Design notes on a minibinder for MsrA

The target was peptide-methionine (S)-S-oxide reductase MsrA from Flavobacteriaceae.

Target sequence: MAVSLPIATVGAGCFWCWDAFFKNVIGVKEVTSGYMGGTVPGRPTYREVSSGLTGHAEIVRIRFQPEIISYTSLLTLFLKAHNPTISYKTQHLGSYGSQYRSVIFYQNTAQQKAAILVLKQFEKTLEPAQTLYTELAPATIFYEAETAHQNYYETNKTAAYCTNIIVPKLRWLEKQQAKKLK

Starting binder: MSEFKNRPLTEEEKKEIVRAAVKEYKEKKVPNLLKVMEKYFKLKGFKMTIEELENIHKDAVMDGLGD

Backbone model:
Amino acid sequence: MAVSLPIATVGAGCFWCWDAFFKNVIGVKEVTSGYMGGTVPGRPTYREVSSGLTGHAEIVRIRFQPEIISYTSLLTLFLKAHNPTISYKTQHLGSYGSQYRSVIFYQNTAQQKAAILVLKQFEKTLEPAQTLYTELAPATIFYEAETAHQNYYETNKTAAYCTNIIVPKLRWLEKQQAKKLK
Amino acid sequence: MSEFKNRPLTEEEKKEIVRAAVKEYKEKKVPNLLKVMEKYFKLKGFKMTIEELENIHKDAVMDGLGD
């Protein structure tokens, strides 16, 4: 059933964007927005995570059909769809931004090994002065985000955030998937 | 190196910059809030990445400061 499908867990910036994005990826069955990777015990709230002090990242949990799209392909798409060469550790924002870090949370050793290879291949495409900041860490407890954060794009399509930020990412994805179909 | 104090913005300072940007965005009907935000942060001496601006925009929505 859906519980038996493999999981990919990734984050980079706002999970509203990734929720909409991955729901439009062929082979993805379910996307759930949440929090992971923090050091503060217990279920966090959005406000607590947004402080940058819990250590949690905004992430999406993706259930996918591996016969349609591989874990390696999902990660490659993830890396291409954002700029993983930007560090959240800037002096002008303090602890703010750690919740938006580029991160891959692997579920097992096979995923860890696959992610290392994908990251190494992606690093070869970078300029010498660039650094790949994507964190690779073992998955921990997944905390599902508040209901208002699920399906944000579907319920807020005319919002400036959606029209200015999410729609262009969805347009990019549409072009990528059309190339593979032709 | 930096002409600006080597300290992070406070949460309230960040919100004040965002409020000013949102006000101009709405009053002048400018098509891209992120560019207005970039301008206002730059006036305070902060060169922001597009990623930082997108994240701040999301937080502004949750704070009721922007759309």

All structures, and all judgments of whether a change raised, lowered or preserved binding, were computed rather than measured.

Round 1. The binder took P31→Q and E52→N. P31, in a loop, had grazed target N164, while E52, in helix 3, had hydrogen-bonded to target T90 and H92 and rested against L93. In simulations of the complex, the variant was predicted to bind less favorably than the incumbent, the starting design, which was kept. No reliable pose emerged. The shorter asparagine may have fallen short of the target loop around L93, but the two changes could not be separated.

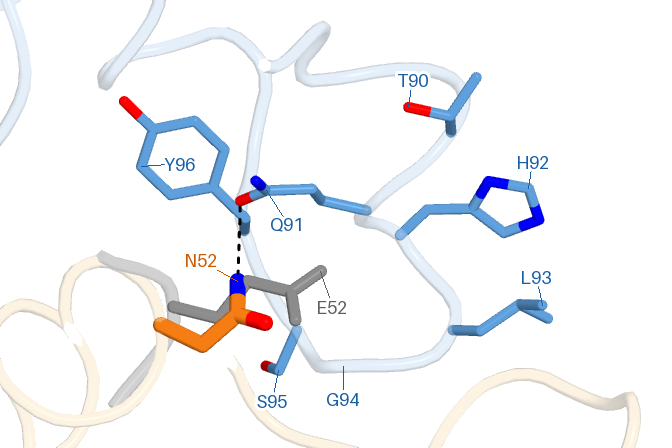
Binder change E52→N near target T90, H92 and L93, with the old side chain in gray, the new one in orange and target residues in blue. The close-ups each come from a single predicted structure, whose polar contacts are dashed; only those that persist from model to model count as bonds in the text.

Round 2. K58→N replaced a helix 3 lysine that lay among target C14, W16, Y46, Y100 and Y161 and formed a salt bridge with the target's E58. Bearing this substitution, the binder was predicted to bind far less strongly, and the incumbent stayed. The variant could not be placed with confidence. Asparagine probably lacked both the length to line this aromatic pocket and the charge to pair with its glutamate.

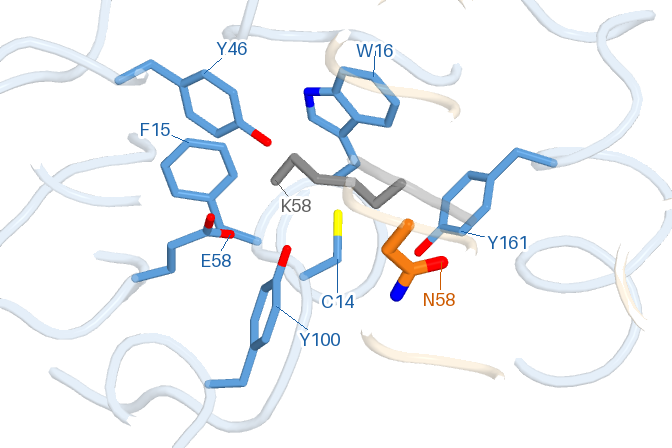
Binder change K58→N among target C14, W16, Y46, E58, Y100 and Y161.

Round 3. L9→A trimmed a loop residue whose backbone had hydrogen-bonded to the backbone of target H92. In silico, the change lowered predicted affinity, so it was dropped. Its contacts were uncertain. Alanine could make the same backbone bond, so that contact did not explain the loss; perhaps the leucine side chain had helped hold the binder's loop in position.

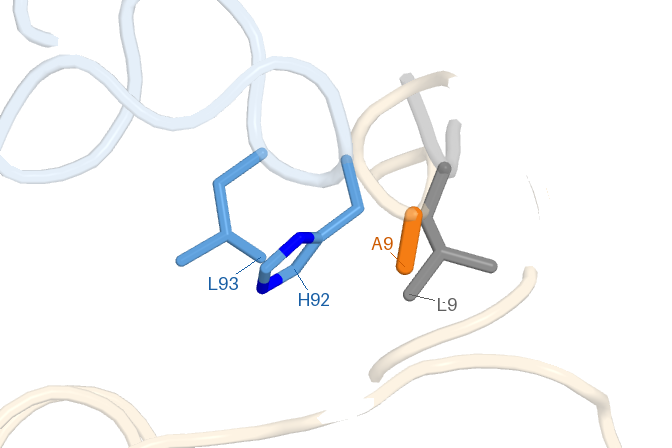
Binder change L9→A beside target H92 and L93.

Round 4. P31→Q, E54→T and H57→N went in together. P31 had brushed target N164; in helix 3, E54 had touched target I165, and H57 had lain against target A160, Y161 and I165. Against the incumbent, predicted binding came out far worse, and the variant was discarded. There was no trustworthy pose. The two smaller helix residues may have left the patch around target I165 poorly covered, though no single change could be blamed.

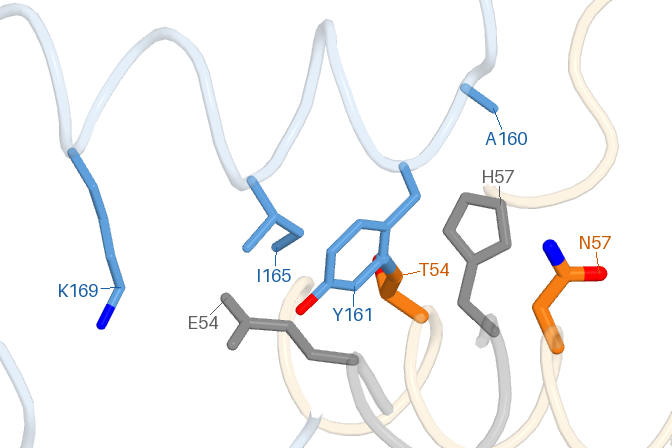
Binder changes E54→T and H57→N with target A160, Y161, I165 and K169.

Round 5. Helix 3 received E51→L, K58→M and D63→N. E51 had only skimmed target N83 and I86, K58 had filled the aromatic pocket and paired with target E58, and D63 had formed a salt bridge with target R47. The simulated complex was far less favorable than the incumbent's, and none of the changes was kept. The binding geometry was unresolved. Removing the binder's charge from two salt bridges at once was a plausible cause.

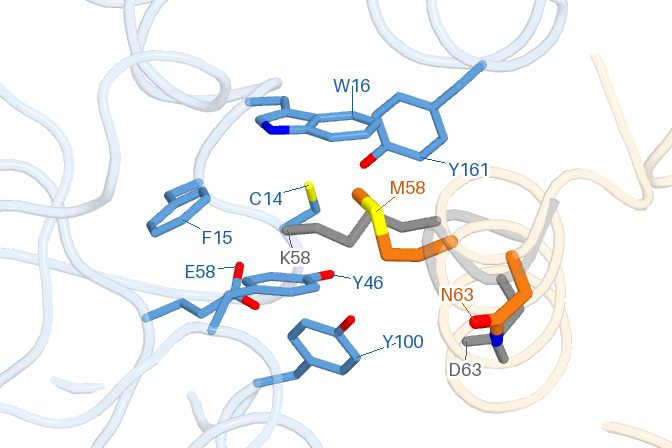
Binder changes K58→M and D63→N, shown with target W16, Y46, E58 and Y100.

Round 6. D59→S altered a helix 3 aspartate that had hydrogen-bonded to target Y46, Y96 and Y100 and nestled against the latter two. With serine there, the binder was predicted to bind about as strongly as before, and the incumbent retained D59. S59 touched only target Y96. Elsewhere, binder N6 met target Q91, and binder R7 and K47 gained backbone hydrogen bonds to target H92. Binder E52 lost its bond to that histidine, and K58 lost contact with target Y161. The tyrosine hydrogen bonds seemed either dispensable or offset by the new contacts.

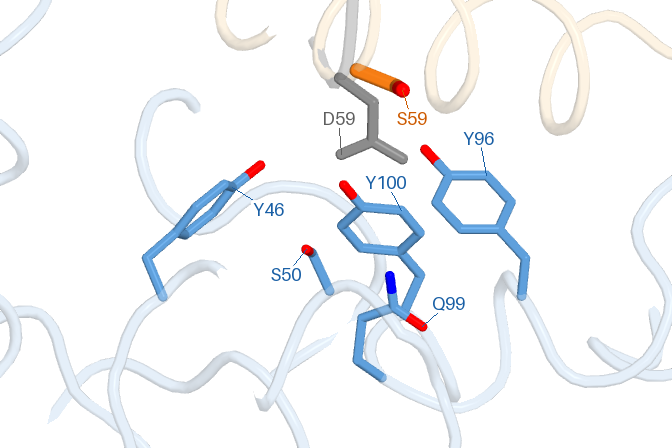
Binder change D59→S among target Y46, Y96 and Y100.

Round 7. D59→V put valine in place of the same aspartate, the partner of three target tyrosines. Computed affinity fell sharply, and the incumbent stood. No dependable pose was found. Since serine had been tolerated, lost hydrogen bonds alone were an unlikely explanation. More probably, the branched, nonpolar valine fitted badly among the tyrosine hydroxyls or unsettled the helix.

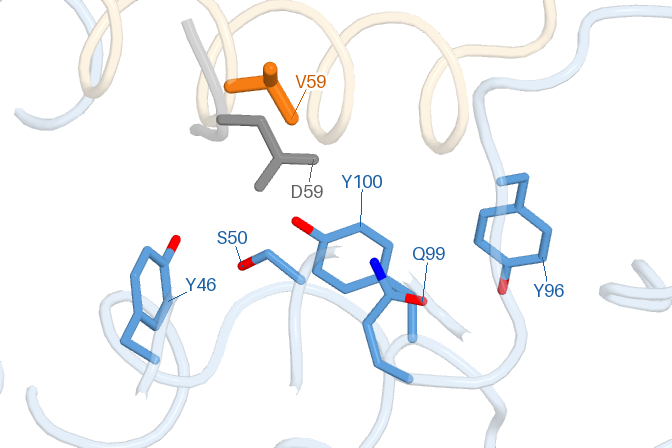
Binder change D59→V among target Y46, Y96 and Y100.

Round 8. E54→R, D59→S and V61→Y were combined in helix 3. E54 had contacted target I165, D59 the three tyrosines, and V61 target W16. The predicted result relative to the incumbent was far worse, and all three were set aside. New contacts could not be assigned. D59→S had been roughly neutral alone, which pointed to the other changes or to the combination. Tyrosine may have crowded target W16, and arginine may have been repelled by nearby target K169.

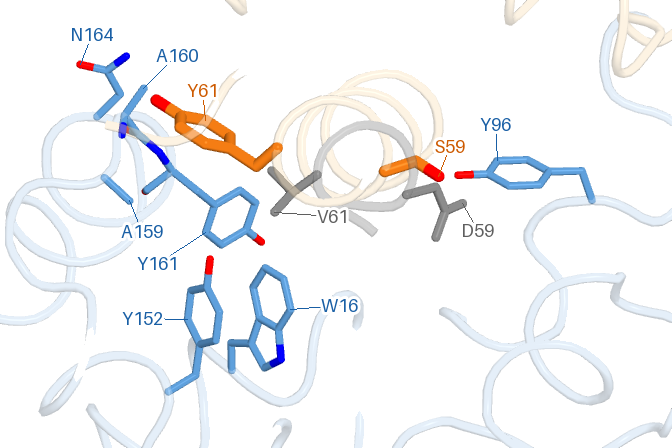
Binder changes V61→Y and D59→S with target W16, Y96, Y152 and Y161.

Round 9. The changes were P31→V, E54→M and V61→L. The old residues had, respectively, grazed target N164, leaned on I165 and leaned on W16. In simulation, this variant was expected to bind far less favorably than the incumbent and was not carried forward. Its placement was uncertain. As in round 8, position 54 had lost its acid and position 61 had grown, so either might have mattered, as might the loss of the proline.

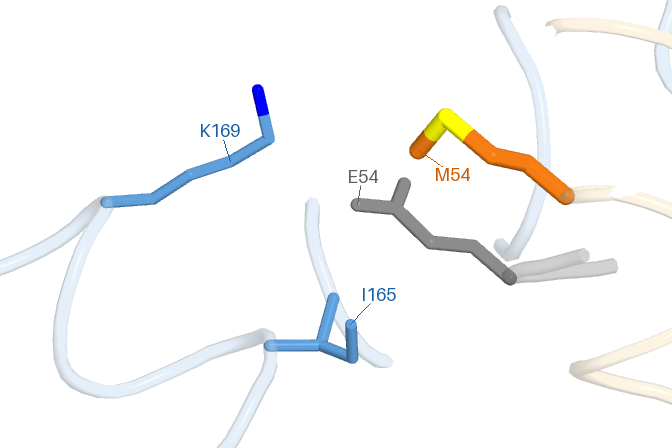
Binder change E54→M next to target I165 and K169.

Round 10. Y25→L, I56→V and D67→E were made together. Y25, in helix 1, had just reached target A160, and I56, in helix 3, had sat against target Y96. The terminal D67 had touched target A159 and A160, hydrogen-bonding to the latter's backbone. Carrying these substitutions, the binder was predicted to be probably weaker, so the incumbent remained. L25 had no lasting target contact, V56 only brushed target L93, and E67 only brushed target A160. Binder K47 gained a backbone hydrogen bond to target H92, while K58 lost contact with target Y100. Looser packing at several sites could have accounted for a decline.

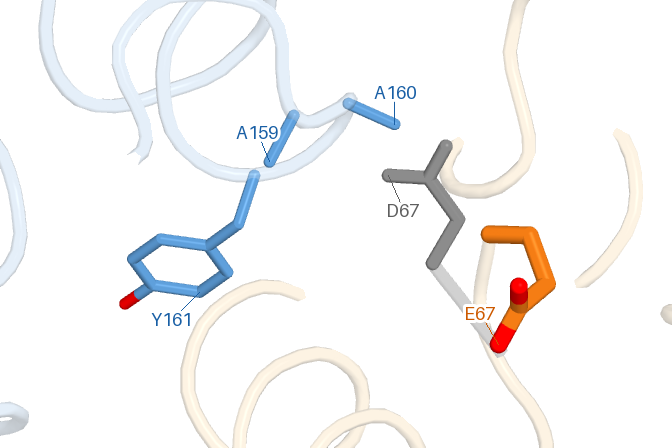
Binder change D67→E near target A159, A160 and Y161.

Round 11. Three loop positions were changed: S2→K, M48→L and G66→L. Only M48 had held steady contacts, with target H92 and L93. In silico, the set raised predicted affinity, and this variant became the incumbent. K2 stayed clear of the target, L48 kept the L93 contact, and L66 lightly touched target A160. The backbone bond of binder L9 moved from target H92 to L93, binder I56 met target S95, and binder H57 hydrogen-bonded to the backbone of target Y161. Binder P8 and F46 lost their contacts with target G94 and H92, respectively. A reseating against this target loop may have helped, but no change could be credited alone.

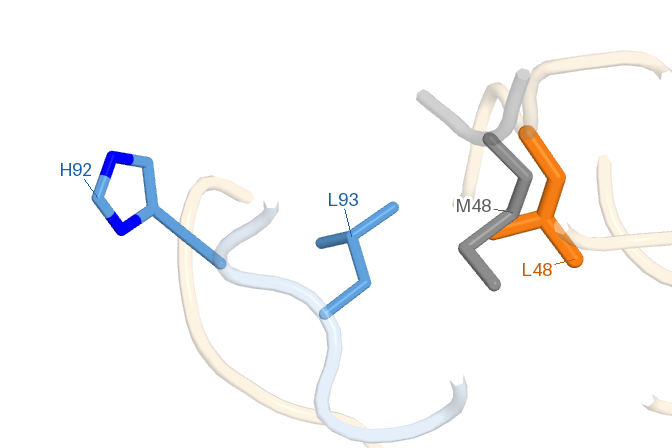
Binder change M48→L beside target H92 and L93.

Round 12. H57→F replaced the histidine that lay on target A160, Y161 and I165 and bonded to the Y161 backbone. Compared with the incumbent, predicted binding was better, and F57 was carried forward. The new ring gave up the hydrogen bond but kept all three neighbors and added target N164. Relative to round 11, binder E52 gained contact with target L93, K58 with target Y161, and D63 a salt bridge with target R47. Binder L9 lost its bond to target L93, and I56 left target S95. This largely nonpolar patch appeared to reward a hydrophobic ring more than a polar bond.

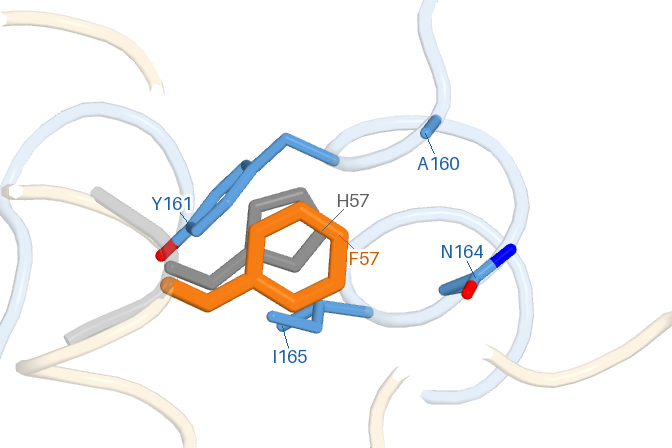
Binder change H57→F against target A160, Y161, N164 and I165.

Round 13. E16→K was paired with E52→I. E16, in helix 1, had no persistent target contact, and E52 by now touched only target L93. In simulations, the variant was predicted to bind more favorably than the incumbent and replaced it. K16 also made no steady contact, whereas I52 lay against both Q91 and L93 of the target. Binder E51 gained contact with target N83, and D59 a hydrogen bond to target Y96. Nonpolar bulk at position 52 was a likely contributor, consistent with round 1, although an indirect effect of K16 was not excluded.

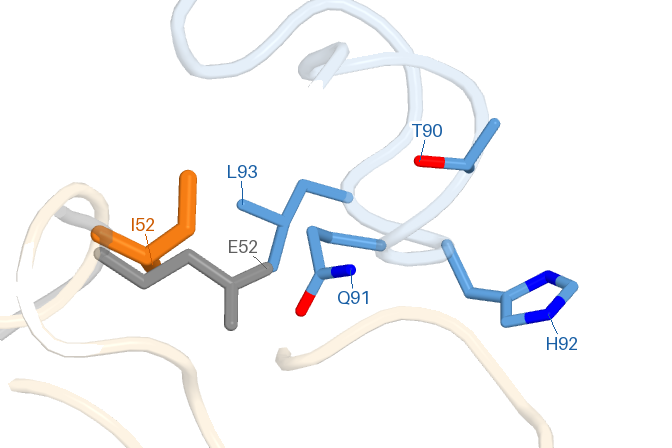
Binder change E52→I along target T90, Q91, H92 and L93.

Round 14. Helix 3 took I50→R and N55→H. I50 had made no steady target contact, and N55 had rested on target Y100. Bearing both substitutions, the binder was predicted to bind less strongly, and the incumbent was kept. R50 grazed target N164, H55 stayed on target Y100, and binder K58 also reached that tyrosine. However, binder K14 lost contact with target Y96, and E54 lost a salt bridge with target K169. The added arginine may have disturbed that pairing, though the bulkier histidine could also have shifted the helix.

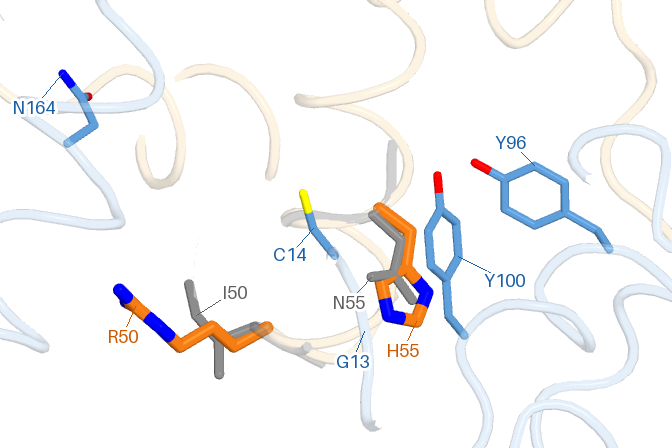
Binder changes N55→H and I50→R with target Y96, Y100 and N164.

Round 15. N6→S accompanied K58→M. N6, in a loop, had touched and hydrogen-bonded to target H92; K58 had contacted target C14, W16, Y46 and Y161 and paired with target E58. In silico, expected affinity dropped far below the incumbent's, and neither change was kept. S6 scarcely reached target H92. M58 retained the lysine's neighbors and added target F15 and Y100, but met target E58 without a balancing charge. Filling the pocket apparently could not replace the salt bridge, in line with rounds 2 and 5, although N6→S may have shared the cost.

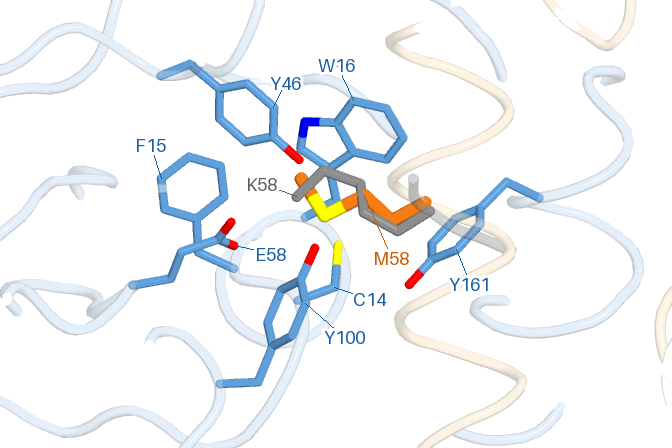
Binder change K58→M among target C14, F15, W16, Y46, E58, Y100 and Y161.

The best design overall came from round 13, with predicted binding far better than the start. It carried S2→K, E16→K, M48→L, E52→I, H57→F and G66→L.

Final binder: MKEFKNRPLTEEEKKKIVRAAVKEYKEKKVPNLLKVMEKYFKLKGFKLTIEILENIFKDAVMDGLLD

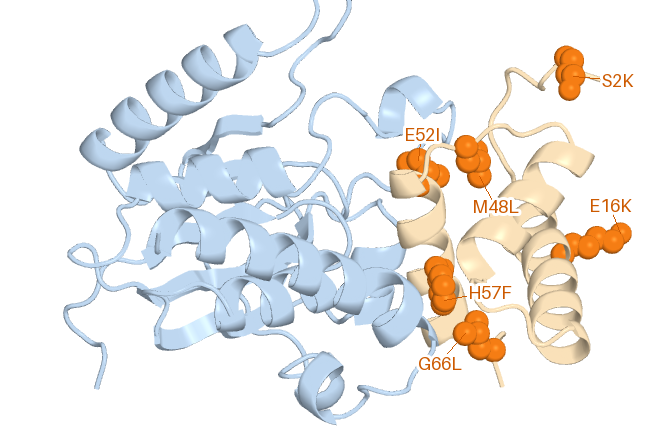
The whole final complex, with the target in pale blue, the binder in pale orange and side chains that differ from the start as orange spheres.

For this target, the predictions favored an interface carried by binder helix 3. Position 58 called for a long, positive side chain, with lysine reaching through the aromatic pocket to target E58. Position 57 did best with phenylalanine on the patch around target Y161 and I165. Isoleucine at 52 and leucine at 48 were favored near target L93, though only in combination with other changes. Position 59 suited a small polar residue, aspartate or serine. The favored design also kept binder E54 and D63 opposite target K169 and R47, and binder V61 and M62 against target W16. The predictions disfavored asparagine or methionine at 58, valine at 59 and alanine at 9. Less certainly, since the evidence came from combined changes, they also argued against removing the acids at 54 and 63 or enlarging the valine at 61.